# Designing a minibinder against allophanate hydrolase

The target is bacterial allophanate hydrolase: MVCGAHLAGQPLNWQLTERGATLKAKTTTAPNYRMYALAGGPPLRPGLILDKDNGDTIDVEVWSVPTQHFGSFVAGIPAPLGIGKITLADGSQVAGFICEPYGIEDAQDITHLKGWRAYLASLK

The starting binder is: SEPRRYYLAYMAQMVELAQQLLARVEEMAREGDSEERQQAIASLIEALKNTYERMVIAWEALKAQ

Here is the predicted structure of the unmutated complex.
Amino acid sequence: MVCGAHLAGQPLNWQLTERGATLKAKTTTAPNYRMYALAGGPPLRPGLILDKDNGDTIDVEVWSVPTQHFGSFVAGIPAPLGIGKITLADGSQVAGFICEPYGIEDAQDITHLKGWRAYLASLK
Amino acid sequence: SEPRRYYLAYMAQMVELAQQLLARVEEMAREGDSEERQQAIASLIEALKNTYERMVIAWEALKAQ
């Protein structure tokens, strides 16, 4: 599950396709997540935080990564980002990008935009 | 506090992933011995190590709260 720079057409999508990954679904998370625009880059990246009390749905893509390449994909993810279990709108769980809480200290809360593509559009 | 709630949730998401990765390694180990399976097991172990290292960092950050 990806929600930012790895989305189809975004700067880091090649890290998925070079590993033979294939797009399986365009969907949303369960309504338990907040999204932040993290400092740093390039490229710009979101941070996703589980918040059961004040969460919303976030637009995401589910990609199937060949098992033999999954470890190298995960190892290349820079802090504060990591991989953890995410619940999708249909109640299923997938491995997806999550953010360590310290990473949002200087980040803009963009949850109201419901997705990374909407955020990028808001920048012109 | 809110930071503690977020760290607890973060750690839970990683524990669930680690449990799944371990189950996948055990399943693949029973399916036979091939070069492809050995590569897949090594890859899952690499992901599990990364998950563990991230959990340790998060645990240290939580203790500093």

All structures and binding effects here are computed predictions, and experiments might show something different.

## The middle of the first helix

Q: Binder L17, in the first helix, lies against target I83, G84 and K85. What does L17Y do?

A: Predicted binding is essentially unchanged. The tyrosine reaches target F70 and A95 but leaves K85, while binder L21 and A47 lose contact with target F70 and V74, respectively. These changes may cancel out. The starting design remains the template, the best design so far, on which each trial builds.

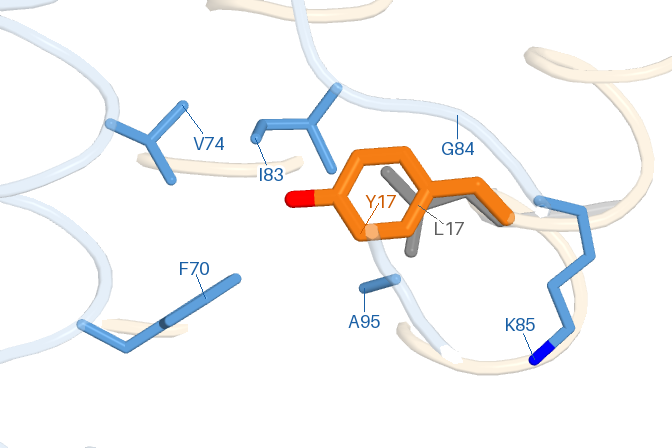
L17Y is shown with the old side chain gray, the new one orange, and target residues including F70, I83 and A95 blue. Throughout, dashed lines are the polar contacts of just the one model drawn; only those that persist from model to model count as bonds in the text.

Q: Besides L17, consider second-helix A40, which touches target T67, and R54, which touches target A79 and hydrogen-bonds to the backbone of I77 and L81. What follows from L17D/A40T/R54M?

A: A large predicted loss, with no reliable placement of the binder. A charge in a nonpolar patch and the removal of arginine's hydrogen bonds are both plausible causes.

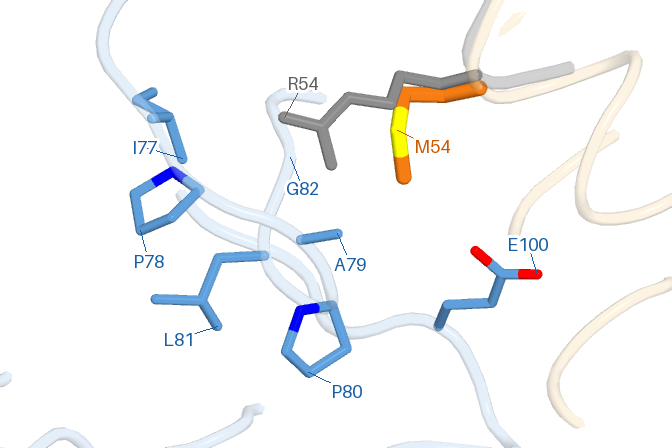
R54M is overlaid on the template's pose near target I77, A79 and L81.

Q: Binder L17 meets target I83 through K85, Q20 hydrogen-bonds to target K85, and A61, late in the second helix, grazes target E100. How does L17Y/Q20H/A61H fare?

A: It is predicted to bind more tightly and becomes the template. Y17 again reaches target F70 and A95, and H20 rests against K85. H61 touches target Y102 and hydrogen-bonds to E100, which also gains a bond from binder Y7. Since L17Y alone is neutral, the gain probably involves one or both of its companions.

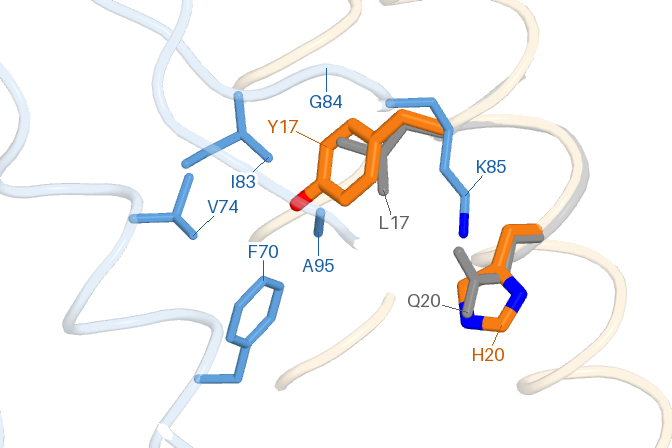
L17Y and Q20H appear beside target F70, I83, K85 and A95.

## Where both helices meet the target

Q: Binder Q13 touches target L50, G84 and I98 and hydrogen-bonds to the K85 backbone. Y17 covers target F70 and I83, while second-helix S43 bonds to the target backbone at T67, Q68, F70 and G71. What about Q13N/Y17H/S43M?

A: Predicted binding is greatly reduced, and the binder's position is uncertain. Asparagine may be too short, histidine too polar, or methionine too bulky and unable to supply serine's hydroxyl. This trial cannot separate them.

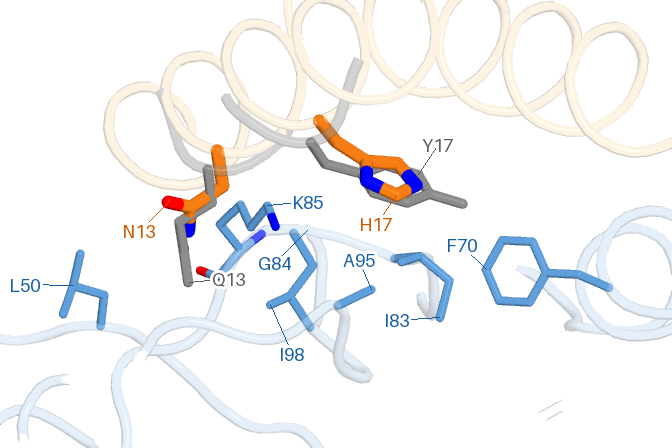
Y17H and Q13N are overlaid on the template's pose near target L50, F70, K85 and I98.

Q: Take Y17, beside target F70, and S43, against the target backbone, and add binder A58, which skims target E100. What does Y17Q/S43T/A58H do?

A: It is predicted to weaken binding sharply, leaving no dependable contacts to read. Glutamine may suit the nonpolar patch poorly, and although threonine keeps a hydroxyl, its extra methyl could crowd the backbone.

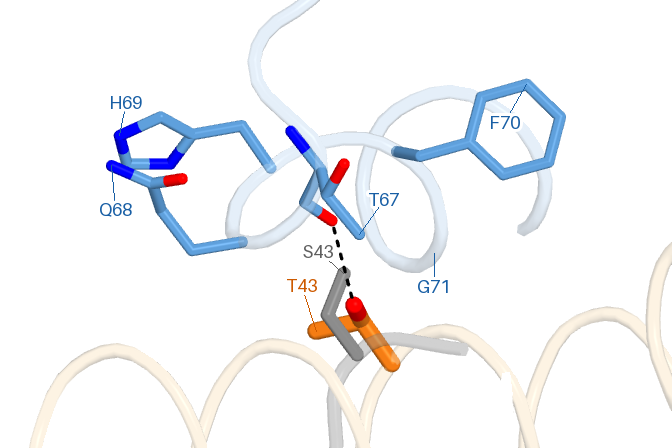
S43T is shown with target T67 through G71.

Q: Binder Y10 lies along target I98 through P101, L44 touches target T67, and H61 engages target E100 and Y102. What comes of Y10S/L44F/H61K?

A: The variant is predicted to bind far more weakly, without a trustworthy bound arrangement. Removing the broad aromatic surface of Y10 is a likely cost, though the other replacements may contribute.

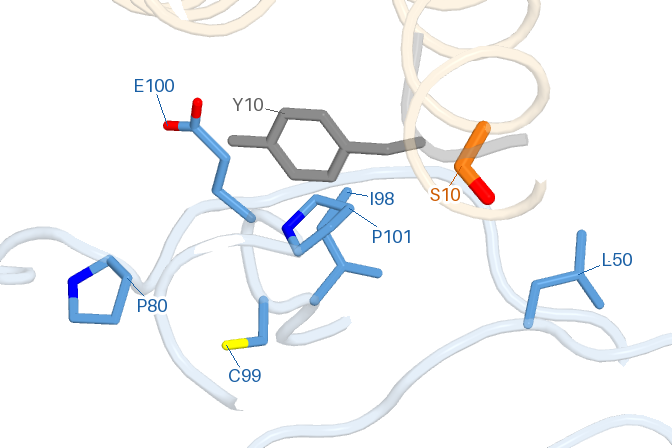
Y10S is overlaid on the template's pose beside target I98 through P101.

Q: Binder A23 has no lasting target contact, whereas Y17 covers the F70 patch and S43 bonds to the backbone around it. How does Y17L/A23E/S43D compare?

A: Predicted binding is reduced. L17 touches only target I83, and D43 rests against target G71 and S72 without serine's hydrogen bonds. Binder Y7 also loses target E100, although E2 and H20 pick up contacts. Because leucine and tyrosine fare alike in the first trial, suspicion falls on aspartate, which cannot donate a hydrogen bond as serine does.

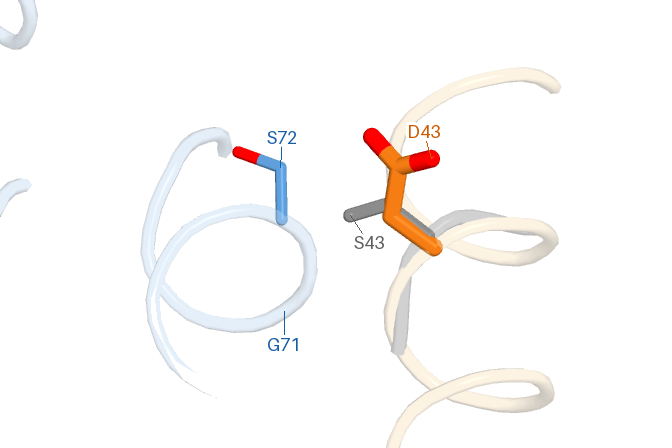
S43D appears near target G71 and S72, with the old binder overlaid on the new pose.

## Around target E100 and K85

Q: Binder Y7, early in the first helix, touches target E100 and P101 and hydrogen-bonds to E100 and the Y102 backbone. What happens with Y7Q?

A: This replacement alone is predicted to strengthen binding, and it enters the template. Q7 keeps the E100 contact and bond but gives up P101 and Y102. Binder H61 settles against E100, while Q13 loses a bond to the target K85 backbone. A slimmer polar side chain may fit better beside the acid, though the contacts do not fully explain the gain.

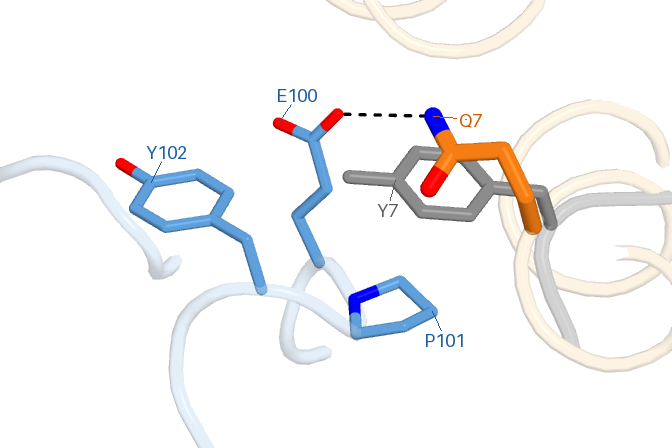
Y7Q is shown with target E100, P101 and Y102.

Q: Binder Q7 now bonds to target E100, while E16 touches target K85 and L44 touches target T67. What does Q7M/E16A/L44I bring?

A: A predicted loss. M7 touches target E100, P101 and Y102, and A16 and I44 keep their partners. The wider contact may not repay the missing hydrogen bond to E100 or the removal of a negative charge near K85.

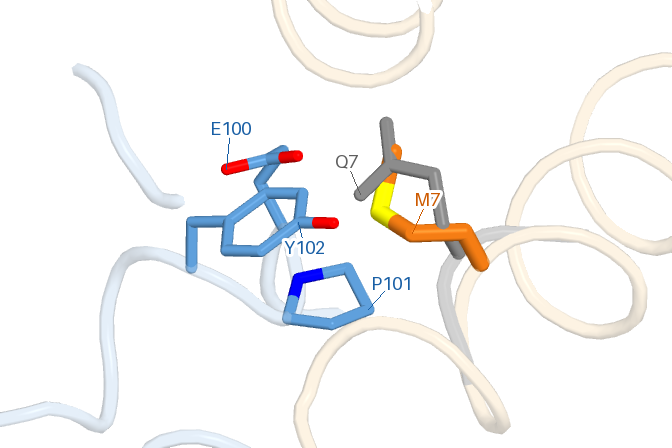
Q7M appears beside target E100, P101 and Y102.

Q: Binder E16 lies against target K85, M28 meets target T67, and N50 brushes target V74 and A75. What about E16L/M28L/N50K?

A: Predicted binding is greatly reduced. None of the new residues holds a contact. Binder R5 also loses its salt bridge to target D53, E46 its bond to target S72, and R54 its contact with target A79. Such scattered losses suggest that the whole binder shifts.

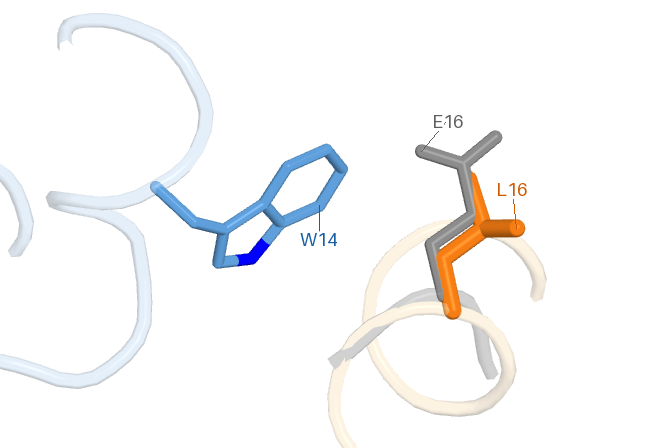
E16L is shown with target W14, with the old binder overlaid on the new pose.

## The second helix and its neighbours

Q: Binder R54 hydrogen-bonds to the backbone of target I77 and L81 and touches A79 in the loop between them. What does R54V do?

A: By itself, it is predicted to weaken binding severely, and the binder cannot be placed reliably. Arginine's long side chain can donate hydrogen bonds to backbone carbonyls. Valine has neither the reach nor the donors, so an anchor is probably lost.

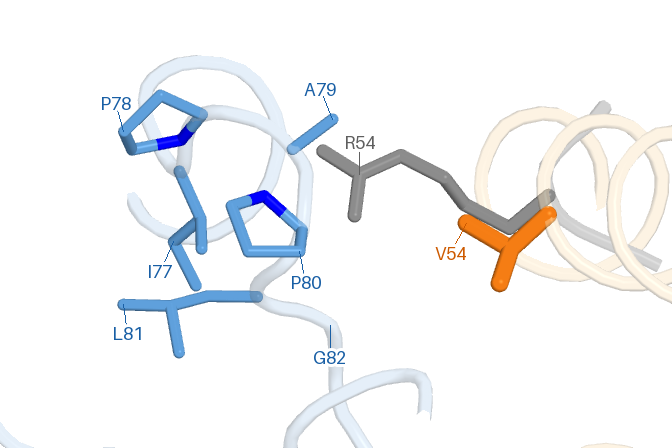
R54V is overlaid on the template's pose beside target I77 through G82.

Q: Binder H20 touches target K85, R24 hydrogen-bonds to target T67, and E46 touches target G71 while bonding to the S72 backbone. How does H20M/R24K/E46H fare?

A: Predicted binding is improved, and all three replacements join the template. M20 spans target K85 and V94, K24 only grazes T67, and H46 keeps G71 without the S72 bond. Target K85 gains a salt bridge from binder E16 and regains a bond from Q13, while R5 and H61 each give up a contact. A better fit around K85 and V94 may outweigh the losses, but no replacement is tested alone.

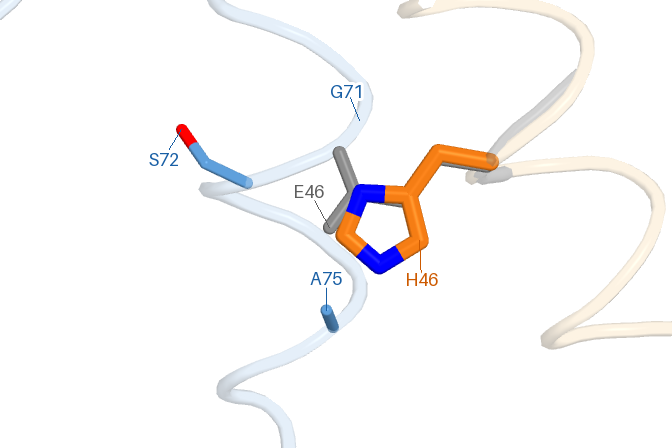
E46H is shown with target G71, S72 and A75.

Q: Binder E16 pairs with target K85, while second-helix Q39 and I57 lightly touch target Q68 and E100, respectively. What follows from E16Y/Q39N/I57N?

A: This variant is predicted to bind more weakly. Y16 touches K85 and hydrogen-bonds to target Q93, but the salt bridge is gone and binder M20 leaves K85 and V94. N39 still skims Q68, and N57 holds no contact. Disruption around K85 seems the likeliest cause.

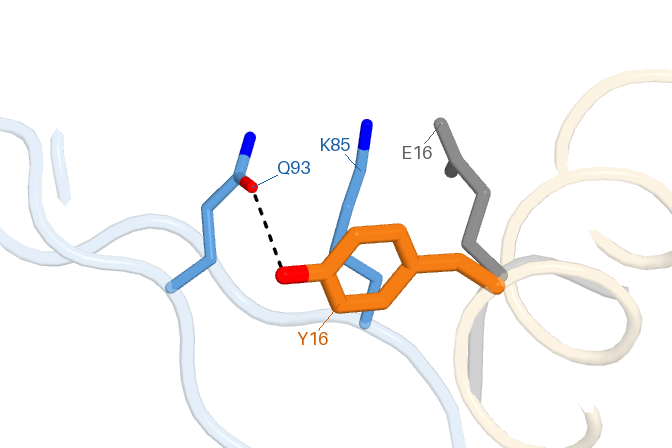
E16Y appears beside target K85 and Q93.

## Along the first helix and the binder's ends

Q: Binder Q7 bonds to target E100, E16 pairs with target K85, and Y17 covers target F70, I83, G84 and A95. What does Q7I/E16Q/Y17H do?

A: The predicted loss is large, and no reliable complex emerges. The replacements remove a hydrogen-bonding group, a charge and some nonpolar surface, any of which could matter.

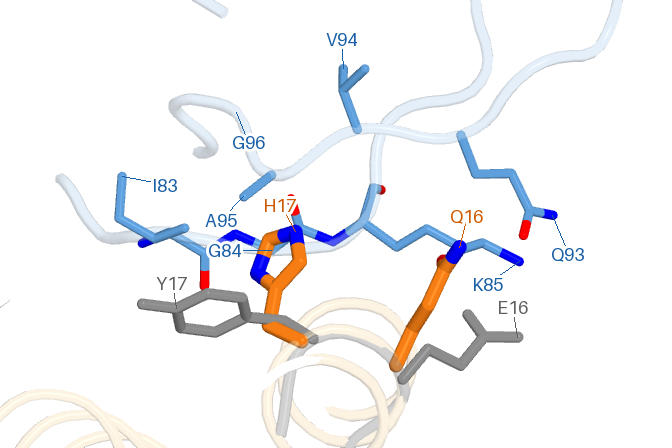
Y17H and E16Q are overlaid on the template's pose near target I83, K85 and A95.

Q: Binder R5 can form a salt bridge with target D53, R54 bonds to the target backbone at I77 and L81, and A58 grazes target E100. What about R5Q/R54K/A58L?

A: Predicted binding is sharply reduced, with the binder's placement unresolved. Lysine keeps the charge at 54 but lacks arginine's forked set of donors. That reading fits the valine and methionine trials, although R5Q and A58L may share the blame.

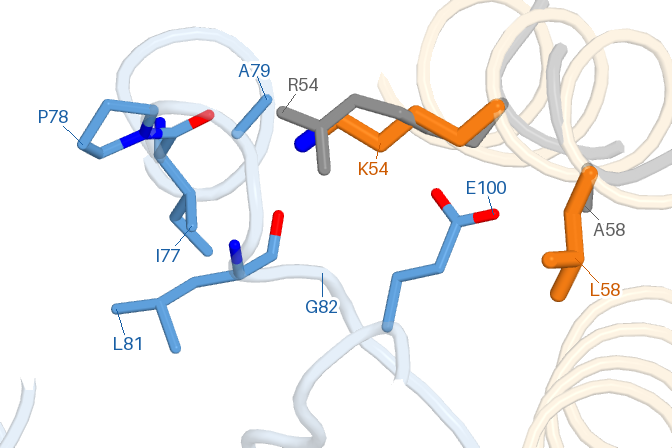
R54K and A58L are overlaid on the template's pose near target I77, L81 and E100.

Q: Binder Y6 touches target I49, D51 and P101 and hydrogen-bonds to D51. H46 meets target G71, and H61 bonds to target E100 beside Y102. How does Y6I/H46V/H61Y compare?

A: It is predicted to bind much more weakly. Of those target partners, I6 retains only P101, V46 keeps G71, and Y61 keeps only Y102. Binder Q7 also loses its E100 bond, so missing hydrogen bonds to D51 and E100 plausibly explain the result.

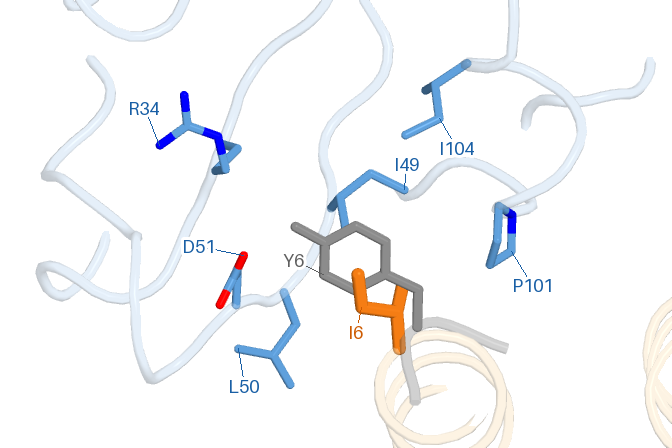
Y6I is shown with target I49, D51, P101 and I104.

## The whole interface

The best design carries Y7Q/L17Y/Q20M/R24K/E46H/A61H and is predicted to bind far more tightly than the starting binder.

Its sequence is: SEPRRYQLAYMAQMVEYAQMLLAKVEEMAREGDSEERQQAIASLIHALKNTYERMVIAWEHLKAQ

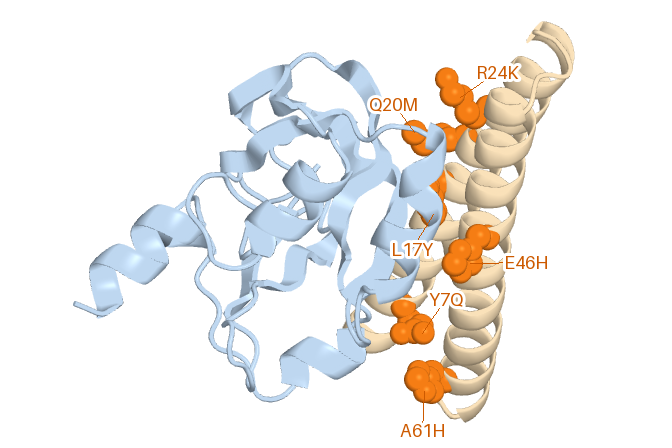
The final complex shows the target in pale blue and the binder in pale orange, with side chains that differ from the start as orange spheres.

The clearest evidence comes from single replacements. The predictions favor arginine at binder position 54, bonding to the backbone of target I77 and L81, and glutamine over tyrosine at 7, beside target E100.

Combined replacements and modelled contacts suggest the rest. The first helix favors tyrosines at 6 and 10 around target P101, glutamine at 13 and glutamate at 16 for target K85, leucine or tyrosine at 17 against target I83, and methionine at 20 reaching target V94. The second favors a small serine at 43 against the target backbone from T67 to G71, and histidine at 61 for target E100 and Y102.

The predictions disfavor shortening R54 and, less certainly, shrinking Y6 or Y10, removing the charge at 16, placing aspartate, glutamine or histidine at 17, and adding bulk or charge at 43.